A tryptophan sits in a helix of this phage tail protein, with aspartates nearby and a strand running alongside. This is the site facing our 74-residue minibinder. All structures and outcomes here are computed rather than measured, so whether any design really binds is unknown.

The target sequence is: MYKIIISVNNNEEVWTLPHCPPDFPIPQPEQHHETYEGLSRDYRRIGPLGLRHMEWTALLPVHRYPFMPSEASADGWAYVDFFDRWRDKKMPFRLIVLDSKGAARLNMPVTVNSFDVTVRKNGDLEYSIAVTEYRFIT

The binder starts as: SDNRFAVEGLVEAIARGRPRVRFELPVDPDDPDDLAIFIYENGEFRLARDGTISPELQRELTEMVRRLLERRRQ

A model of the two together, with the target as the first chain:
């Protein structure tokens, strides 16, 4: 089971998400090759790896459950406030995904394309999120 | 009723200033696991998939929201 950590602004806020869905996808980047026409034939230039994209749906409970990491909050609305606040400030997030041994399977800056919240029948929250890898321009 | 917890979450979202709120309710009394997604926006309820709900359900949900919002102010 993976652990998902989201941080912002050089760790000004760091949150461990309370739930990682089963079969959590690790993104595969596209490679952006170019094809161009020569005098007698086409040529292919091997290009750079593109930005990674990923989407998932998971829980933000309003109660504590056994599946939650101990450092995760049972205040699901605090997570919603966190995403809303930093998205409004136009800040990139850092997405970290750890395996059960604590090794990082993913560690990249991201932007949040969409963040949707549904109130479940029992009052717990469910969110759907789409992110795209962010590369700082240097 | 069983809808109370979801409507309490909706009221919390409204209090936090979210302009559009999605929430789940059961749609088949014989199957409590058959849930539909509803949307509350601009003072009106609709189904996310089909867009409309009965006038009776509209009134019921509106009254629940009104009562819960009034309770928060006390």

In the starting model, the binder's first helix and the following loop meet the target's Trp77, Val80, Asp81 and Asp84. The binder's first strand pairs with the target's strand at Val119, beside the target loop carrying Lys121 and Asn122. Each mutant is made from, and compared with, the working design, which is initially this starting sequence.

What happens with F5Y, A13G and R18E together? The mutant is predicted to be very harmful, with no reliable bound arrangement. In the binder's first helix, Phe5 rests on the target's Asn122 and Ala13 on Trp77, while Arg18, in the loop, touches Val80 and forms a salt bridge with Asp84. Glutamate would turn that attraction into repulsion, a plausible cause, though the edits are not tested separately.

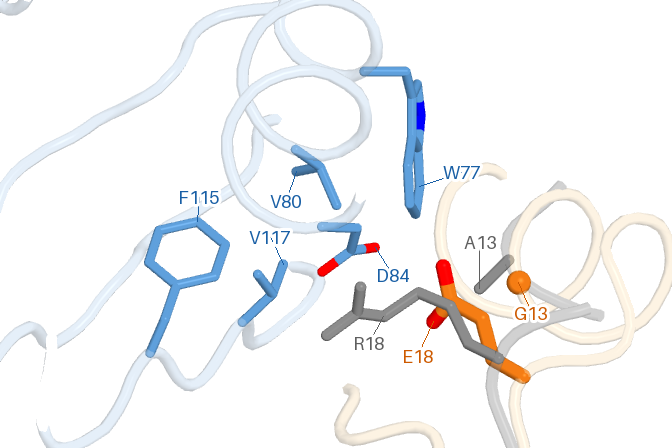
R18E and A13G are overlaid on the earlier pose near Trp77, Val80 and Asp84, with old side chains gray, new ones orange and target residues blue. Throughout, dashed lines are the polar contacts of just the one model drawn; the description keeps to bonds found in a majority of the models.

How do A6D, V21L and R22Q fare? They are predicted to be strongly harmful. The binder's helical Ala6 lies against the target's Lys121, backbone bonded to backbone, where aspartate may not fit. In the binder's strand, Val21 grazes Val119 and Arg22 hydrogen-bonds to Thr118. The mutant has no dependable pose to show which change matters.

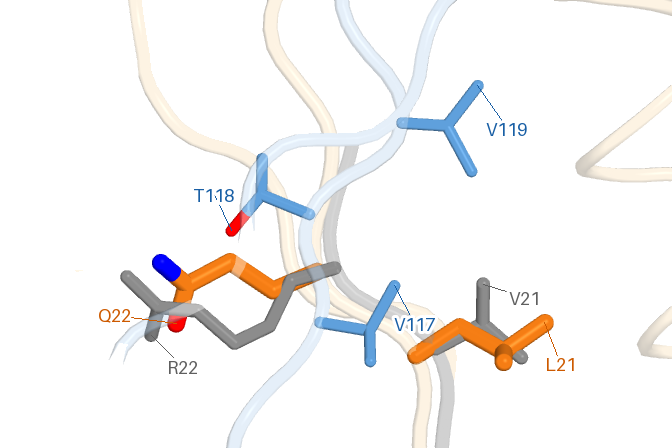
R22Q and V21L are overlaid on the earlier pose beside the target's Val117, Thr118 and Val119.

What about L10V, E24I and I37T? This set is predicted to be very harmful, leaving the binder's placement uncertain. Its Leu10, in the first helix, and Ile37, in the second strand, only brush the target, so shrinking them may chiefly disturb the binder's own packing. Its Glu24 pairs with the backbone of Val119 and lies against Arg120, and isoleucine gives up a charge that complements that arginine.

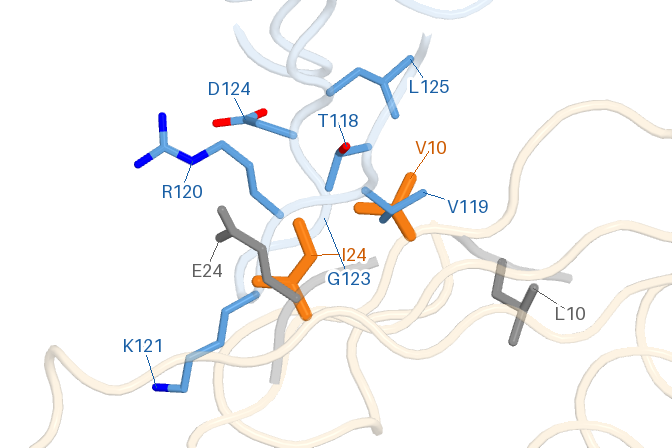
E24I and L10V are overlaid on the earlier pose near the target's Val119, Arg120 and Lys121.

Where do F5H, R16V and E24Y lead? They are predicted to be severely harmful, and no convincing complex forms. Arg16, in the binder's first helix, lies on the target's Trp77 and makes a salt bridge with Asp81. Valine has neither its reach nor its charge, although the edits facing Asn122 and Arg120 could also contribute.

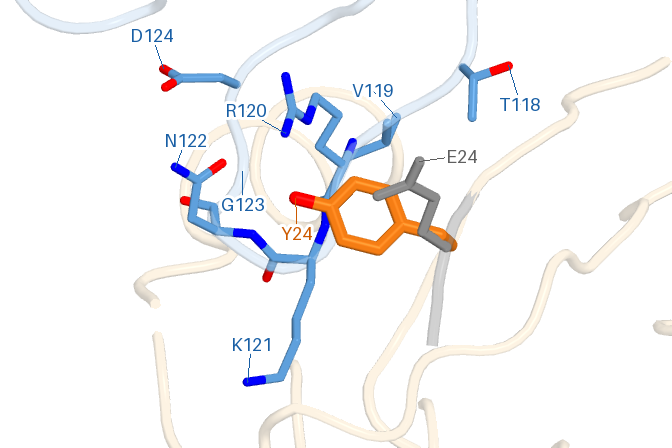
E24Y is overlaid on the earlier pose beside the target's Val119, Arg120 and Lys121.

What comes of D31N with F38V? The pair is predicted to be helpful, and this mutant becomes the working design. Neither the binder's loop position 31 nor its second-strand position 38 keeps steady contact with the target, before or after. The binder's Arg16 now nestles against Asp81 as well as pairing with its charge, but the contacts do not explain how these edits bring that about.

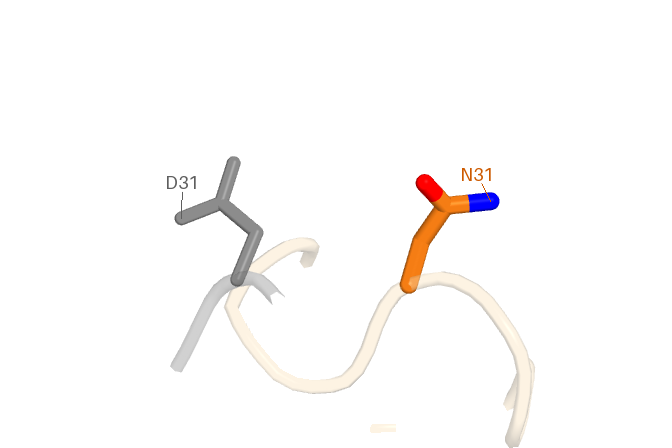
D31N is shown with the old binder overlaid on the new pose, and no target residue is near enough to draw.

How does the binder take R18M and L35W? They are predicted to be harmful, so the working design stands. Met18 loses the arginine's salt bridge to the target's Asp84 and its contact with Val80, and merely skims Trp77. In a binder loop, Trp35 meets Lys121 as leucine does, but the binder's Pro26 loses its contact with that lysine. Either the missing charge or the added bulk could be responsible.

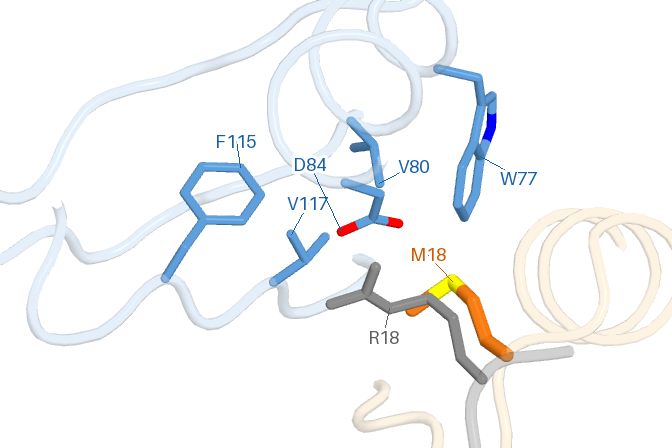
R18M is shown near the target's Trp77, Val80 and Asp84.

Suppose we make A13V, R16V and R18L? The combination is predicted to be very harmful, with no trustworthy pose. All of these binder positions face the target's helix around Trp77. Hydrophobic side chains might seem to suit a tryptophan, but they leave Asp81 and Asp84 without their positive partners, which probably costs more than it gains.

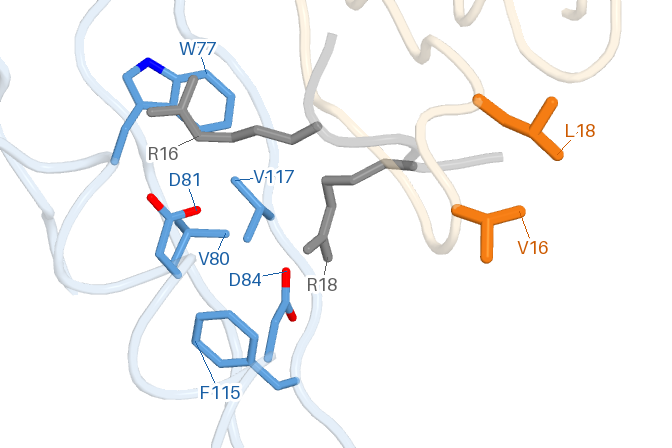
R18L and R16V are overlaid on the earlier pose by the target's Trp77, Asp81 and Asp84.

What do E12K, R22S and F23E do? They are predicted to be deeply harmful, and the model cannot settle on a complex. The binder's Glu12 leans on Trp77 from the first helix, and its strand residue Phe23 covers Val119. A carboxylate is a poor partner for valine, and serine at 22 may be too short to lie along Thr118.

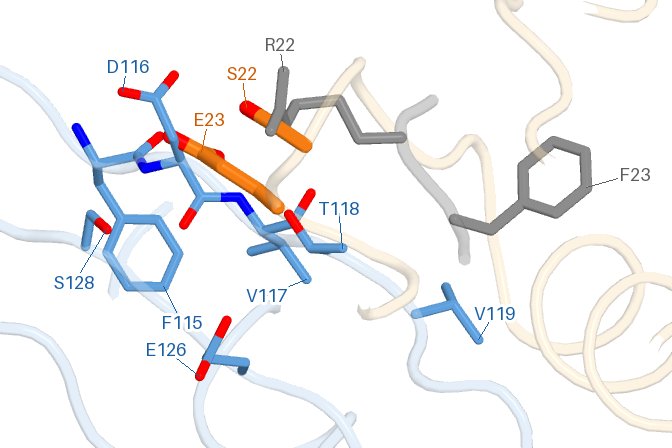
R22S and F23E are overlaid on the earlier pose along the target's Val117, Thr118 and Val119.

And E12M, R16F and R22T? These are predicted to be very harmful, with no credible placement. Methionine and phenylalanine could in principle lie against the target's Trp77, but phenylalanine cannot replace the salt bridge to Asp81. Threonine suits a strand, yet offers much less reach toward Thr118 than arginine.

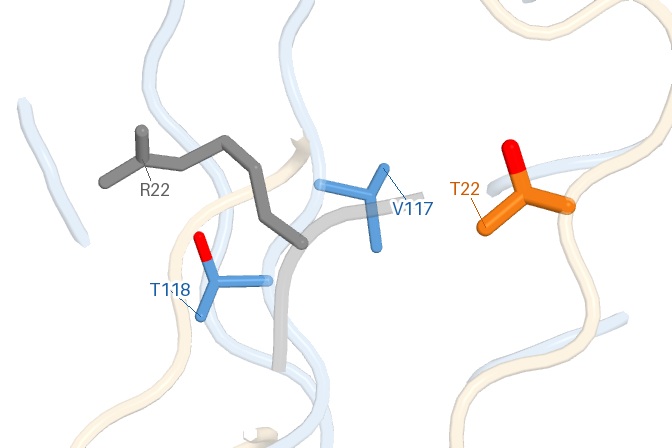
R22T is overlaid on the earlier pose next to the target's Val117 and Thr118.

What follows from R22S, F23V and P26D? The mutant is predicted to be strongly harmful and has no reliable pose. The first two edits shorten binder side chains facing Thr118 and Val119. The third swaps the rigid proline resting on Lys121 for aspartate, which might attract the lysine but could also loosen the binder's loop.

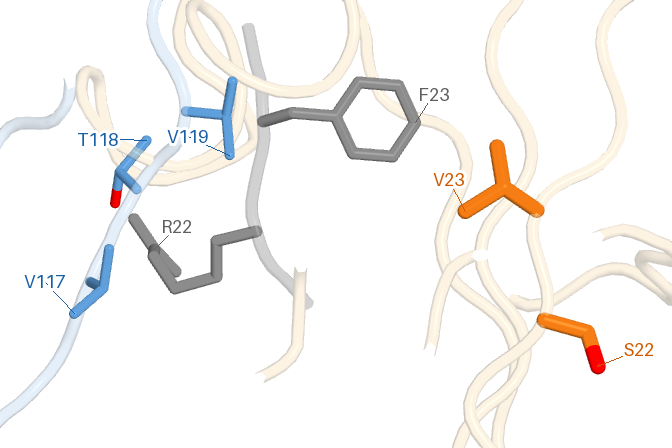
R22S and F23V are overlaid on the earlier pose beside the target's Thr118 and Val119.

How about F5H, A6G and R16E, all in the first helix? Together they are predicted to be severely harmful, and the pose becomes uncertain. Histidine changes the ring facing the target's Asn122, glycine removes the methyl group against Lys121, and glutamate sets a negative charge opposite Asp81. That reversal is a likely suspect, though not an isolated one.

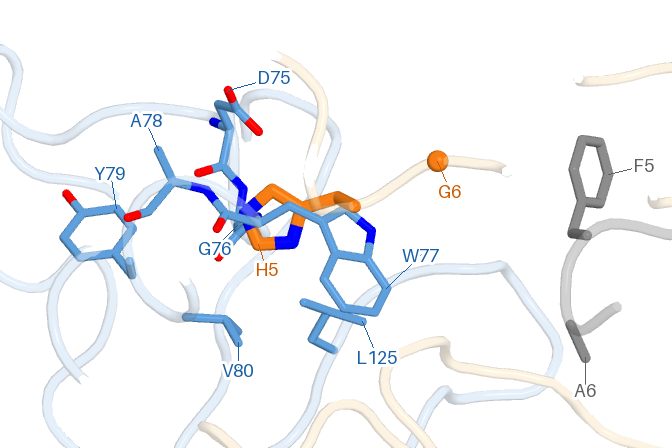
A6G and F5H are overlaid on the earlier pose, with the target's Asp75, Trp77 and Val80 drawn.

What is the effect of A13G, F23L and E60R? They are predicted to be helpful, and all pass into the working design. The binder's Gly13 and Leu23 touch the target only lightly, and position 60, in the second helix, has no steady contact. However, Arg16 adds a salt bridge to Asp75, Arg18 settles on Trp77, and Glu24 trades its hydrogen bond to the backbone of Lys121 for one between the two backbones. Smaller side chains may let the binder seat differently, though no single edit can take the credit. A13G evidently need not be damaging, which strengthens the suspicion against R18E earlier.

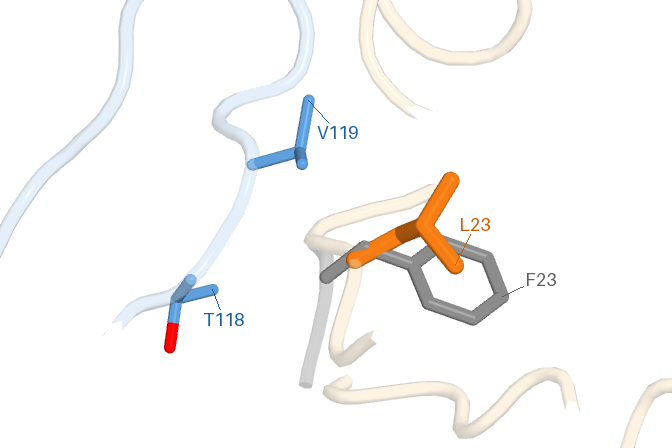
F23L is shown beside the target's Thr118 and Val119.

What should we expect from F5P, P26A and E56A? They are predicted to be very harmful, with no dependable complex. One proline arrives near the start of the binder's first helix, facing Asn122, while another leaves the loop against Lys121. Glu56, in the second helix, has no lasting target contact, so any effect there is probably indirect.

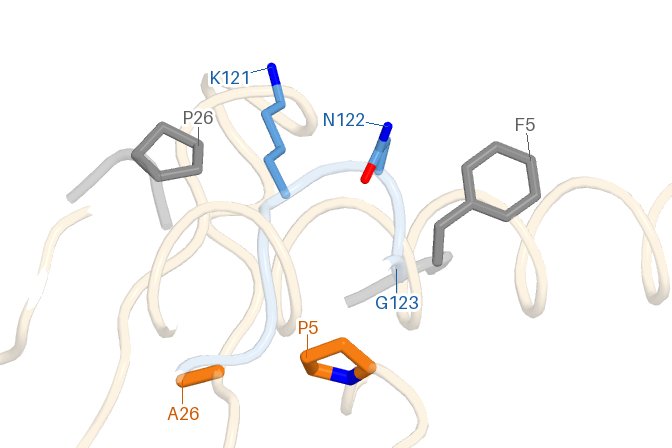
P26A and F5P are overlaid on the earlier pose by the target's Lys121 and Asn122.

Now what if F5P comes with R4E? This pair is predicted to be harmless, ranking about level, and is not carried forward. The binder's position 4 stays clear of the target, and Pro5 rests on Asn122 as phenylalanine does. Proline is often tolerated in a helix's first turn, and its acceptance here points toward P26A or E56A in the previous mutant.

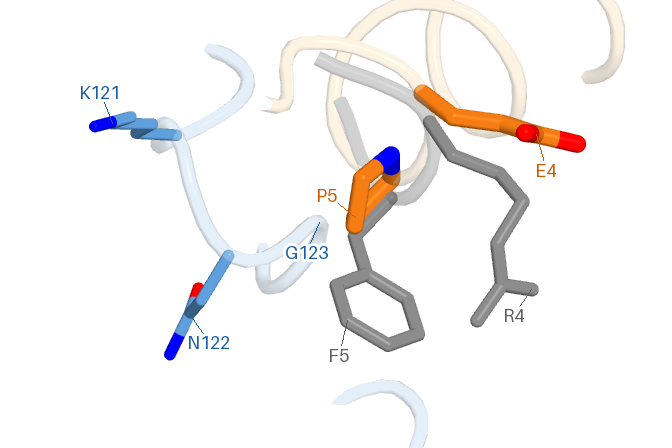
F5P and R4E are shown near the target's Lys121, Asn122 and Gly123.

What do we get from R22Q and L35M? The mutant is predicted to be harmless but no improvement, so the working design stays. The binder's Gln22 keeps arginine's hydrogen bond and packing with Thr118, and its backbone pairing with Val119, suggesting that a long polar side chain can serve without a charge. Met35 lies more fully on Lys121, Val21 on Trp77 and Leu23 on Val119, while Glu24 loses its contact with Arg120 and its backbone bond to Lys121. These shifts may roughly cancel.

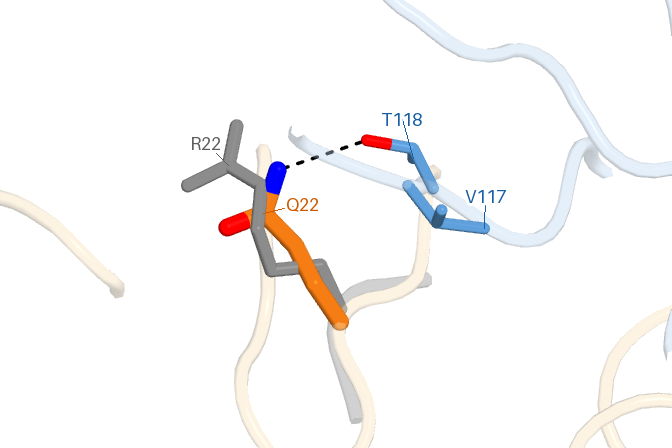
R22Q is shown beside the target's Val117 and Thr118.

How do R16S and R18K compare? They are predicted to be very harmful, leaving no convincing pose. The binder's Arg16 now bridges to Asp75 and Asp81, Arg18 bridges to Asp84, and both lie on Trp77. Serine is short and neutral, while lysine keeps a charge but lacks arginine's flat, hydrogen-bonding tip. Lysine at 18 is at least not enough to offset serine at 16.

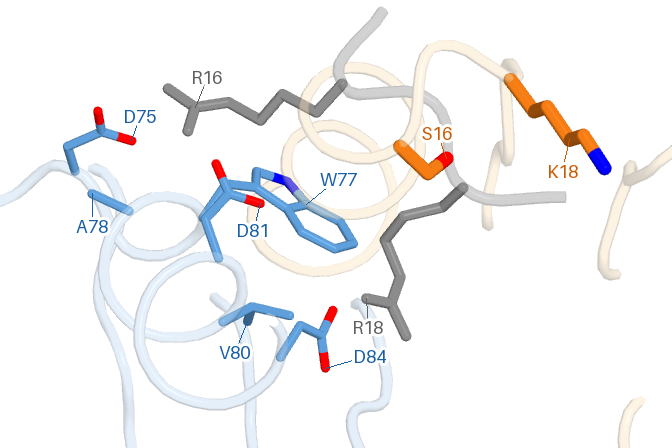
R16S and R18K are overlaid on the earlier pose among the target's Asp75, Trp77, Asp81 and Asp84.

What about R16S alongside G9S and G13A? This too is predicted to be strongly harmful, with the placement in doubt. The binder's helical Gly9 hydrogen-bonds to Trp77 through its backbone, and serine might crowd that approach. Alanine at 13 only restores the starting residue, so G9S and the loss of Arg16's salt bridges are likelier causes.

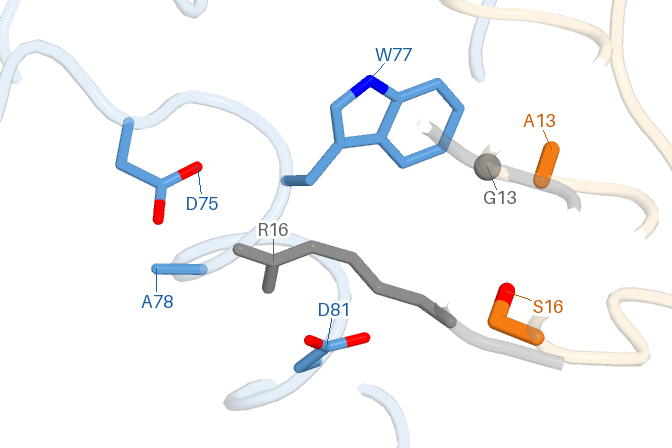
R16S and G13A are shown near the target's Asp75, Trp77 and Asp81.

Where do F5P, E12D and I14L take us? They are predicted to be helpful and join the working design. In the binder's first helix, Pro5 keeps the contact with Asn122, the shorter Asp12 only grazes Trp77, and Leu14 makes no steady target contact. Meanwhile, Arg18 gains a salt bridge to Asp81 and Val21 comes to rest on Trp77. A subtle repacking may be at work, but the edits' shares cannot be separated.

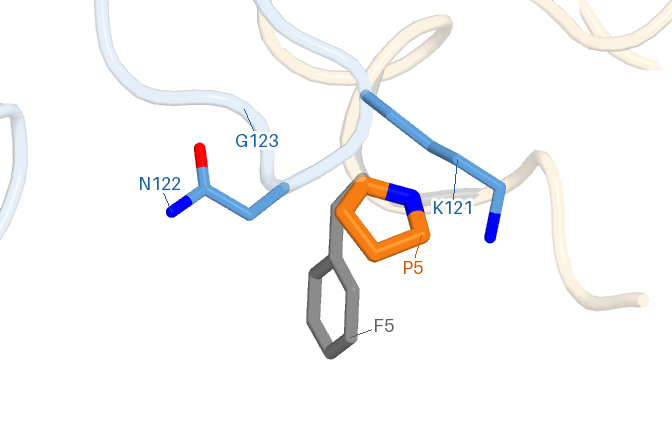
F5P is shown by the target's Lys121, Asn122 and Gly123.

What results from L10K, V21I and R22A? They are predicted to be very harmful, give no reliable complex, and are left behind. Lysine brings a charge to a binder position that brushes the hydrophobic Val119, and isoleucine adds bulk against Trp77. Alanine at 22 could keep the backbone pairing, but not the side-chain hydrogen bond to Thr118.

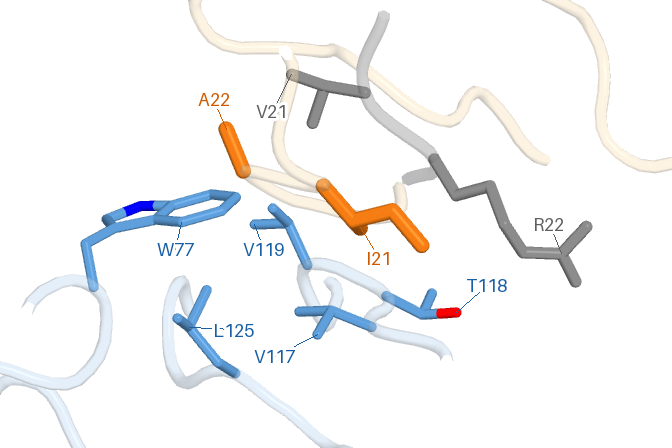
R22A and V21I are overlaid on the earlier pose near the target's Trp77, Thr118 and Val119.

The best design overall carries F5P, E12D, A13G, I14L, F23L, D31N, F38V and E60R. It is predicted to be far better than the start, with a confidently modelled interface.

Its sequence is: SDNRPAVEGLVDGLARGRPRVRLELPVDPDNPDDLAIVIYENGEFRLARDGTISPELQRRLTEMVRRLLERRRQ

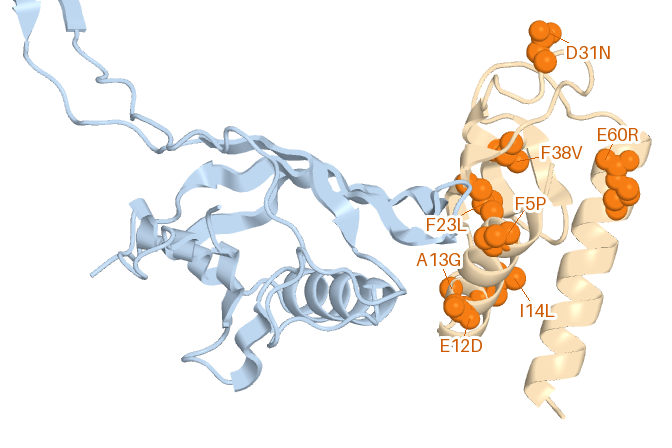
The whole final complex shows the target in pale blue, the binder in pale orange and the side chains that differ from the start as orange spheres.

So what does this target want? The predictions favor arginines at binder positions 16 and 18, lying on Trp77 and reaching its acidic neighbors: Asp75 and Asp81 from Arg16, and Asp81 and Asp84 from Arg18. Every mutant that replaces either fares worse, though always with other edits present. Around the tryptophan, the favored design keeps small residues, with glycine at 9 and 13 and valine at 21.

The predictions also favor a strand paired with the backbone of the target's Val119 and Lys121. That strand takes a long polar side chain at binder position 22 for Thr118, a hydrophobic one such as leucine at 23 for Val119, and glutamate at 24 beside Arg120. The binder's Ala6, Pro26 and Leu35 gather around Lys121, which Ser1 hydrogen-bonds, while proline or phenylalanine at 5 covers Asn122.

Within the limits of these combined edits, the predictions advise against neutral or acidic residues at binder positions 16 and 18, short side chains at 22, charges at 10 or 23, and replacing Ala6, Glu24 or Pro26. They also favor exploring positions away from the interface, since every helpful mutant includes at least one such edit.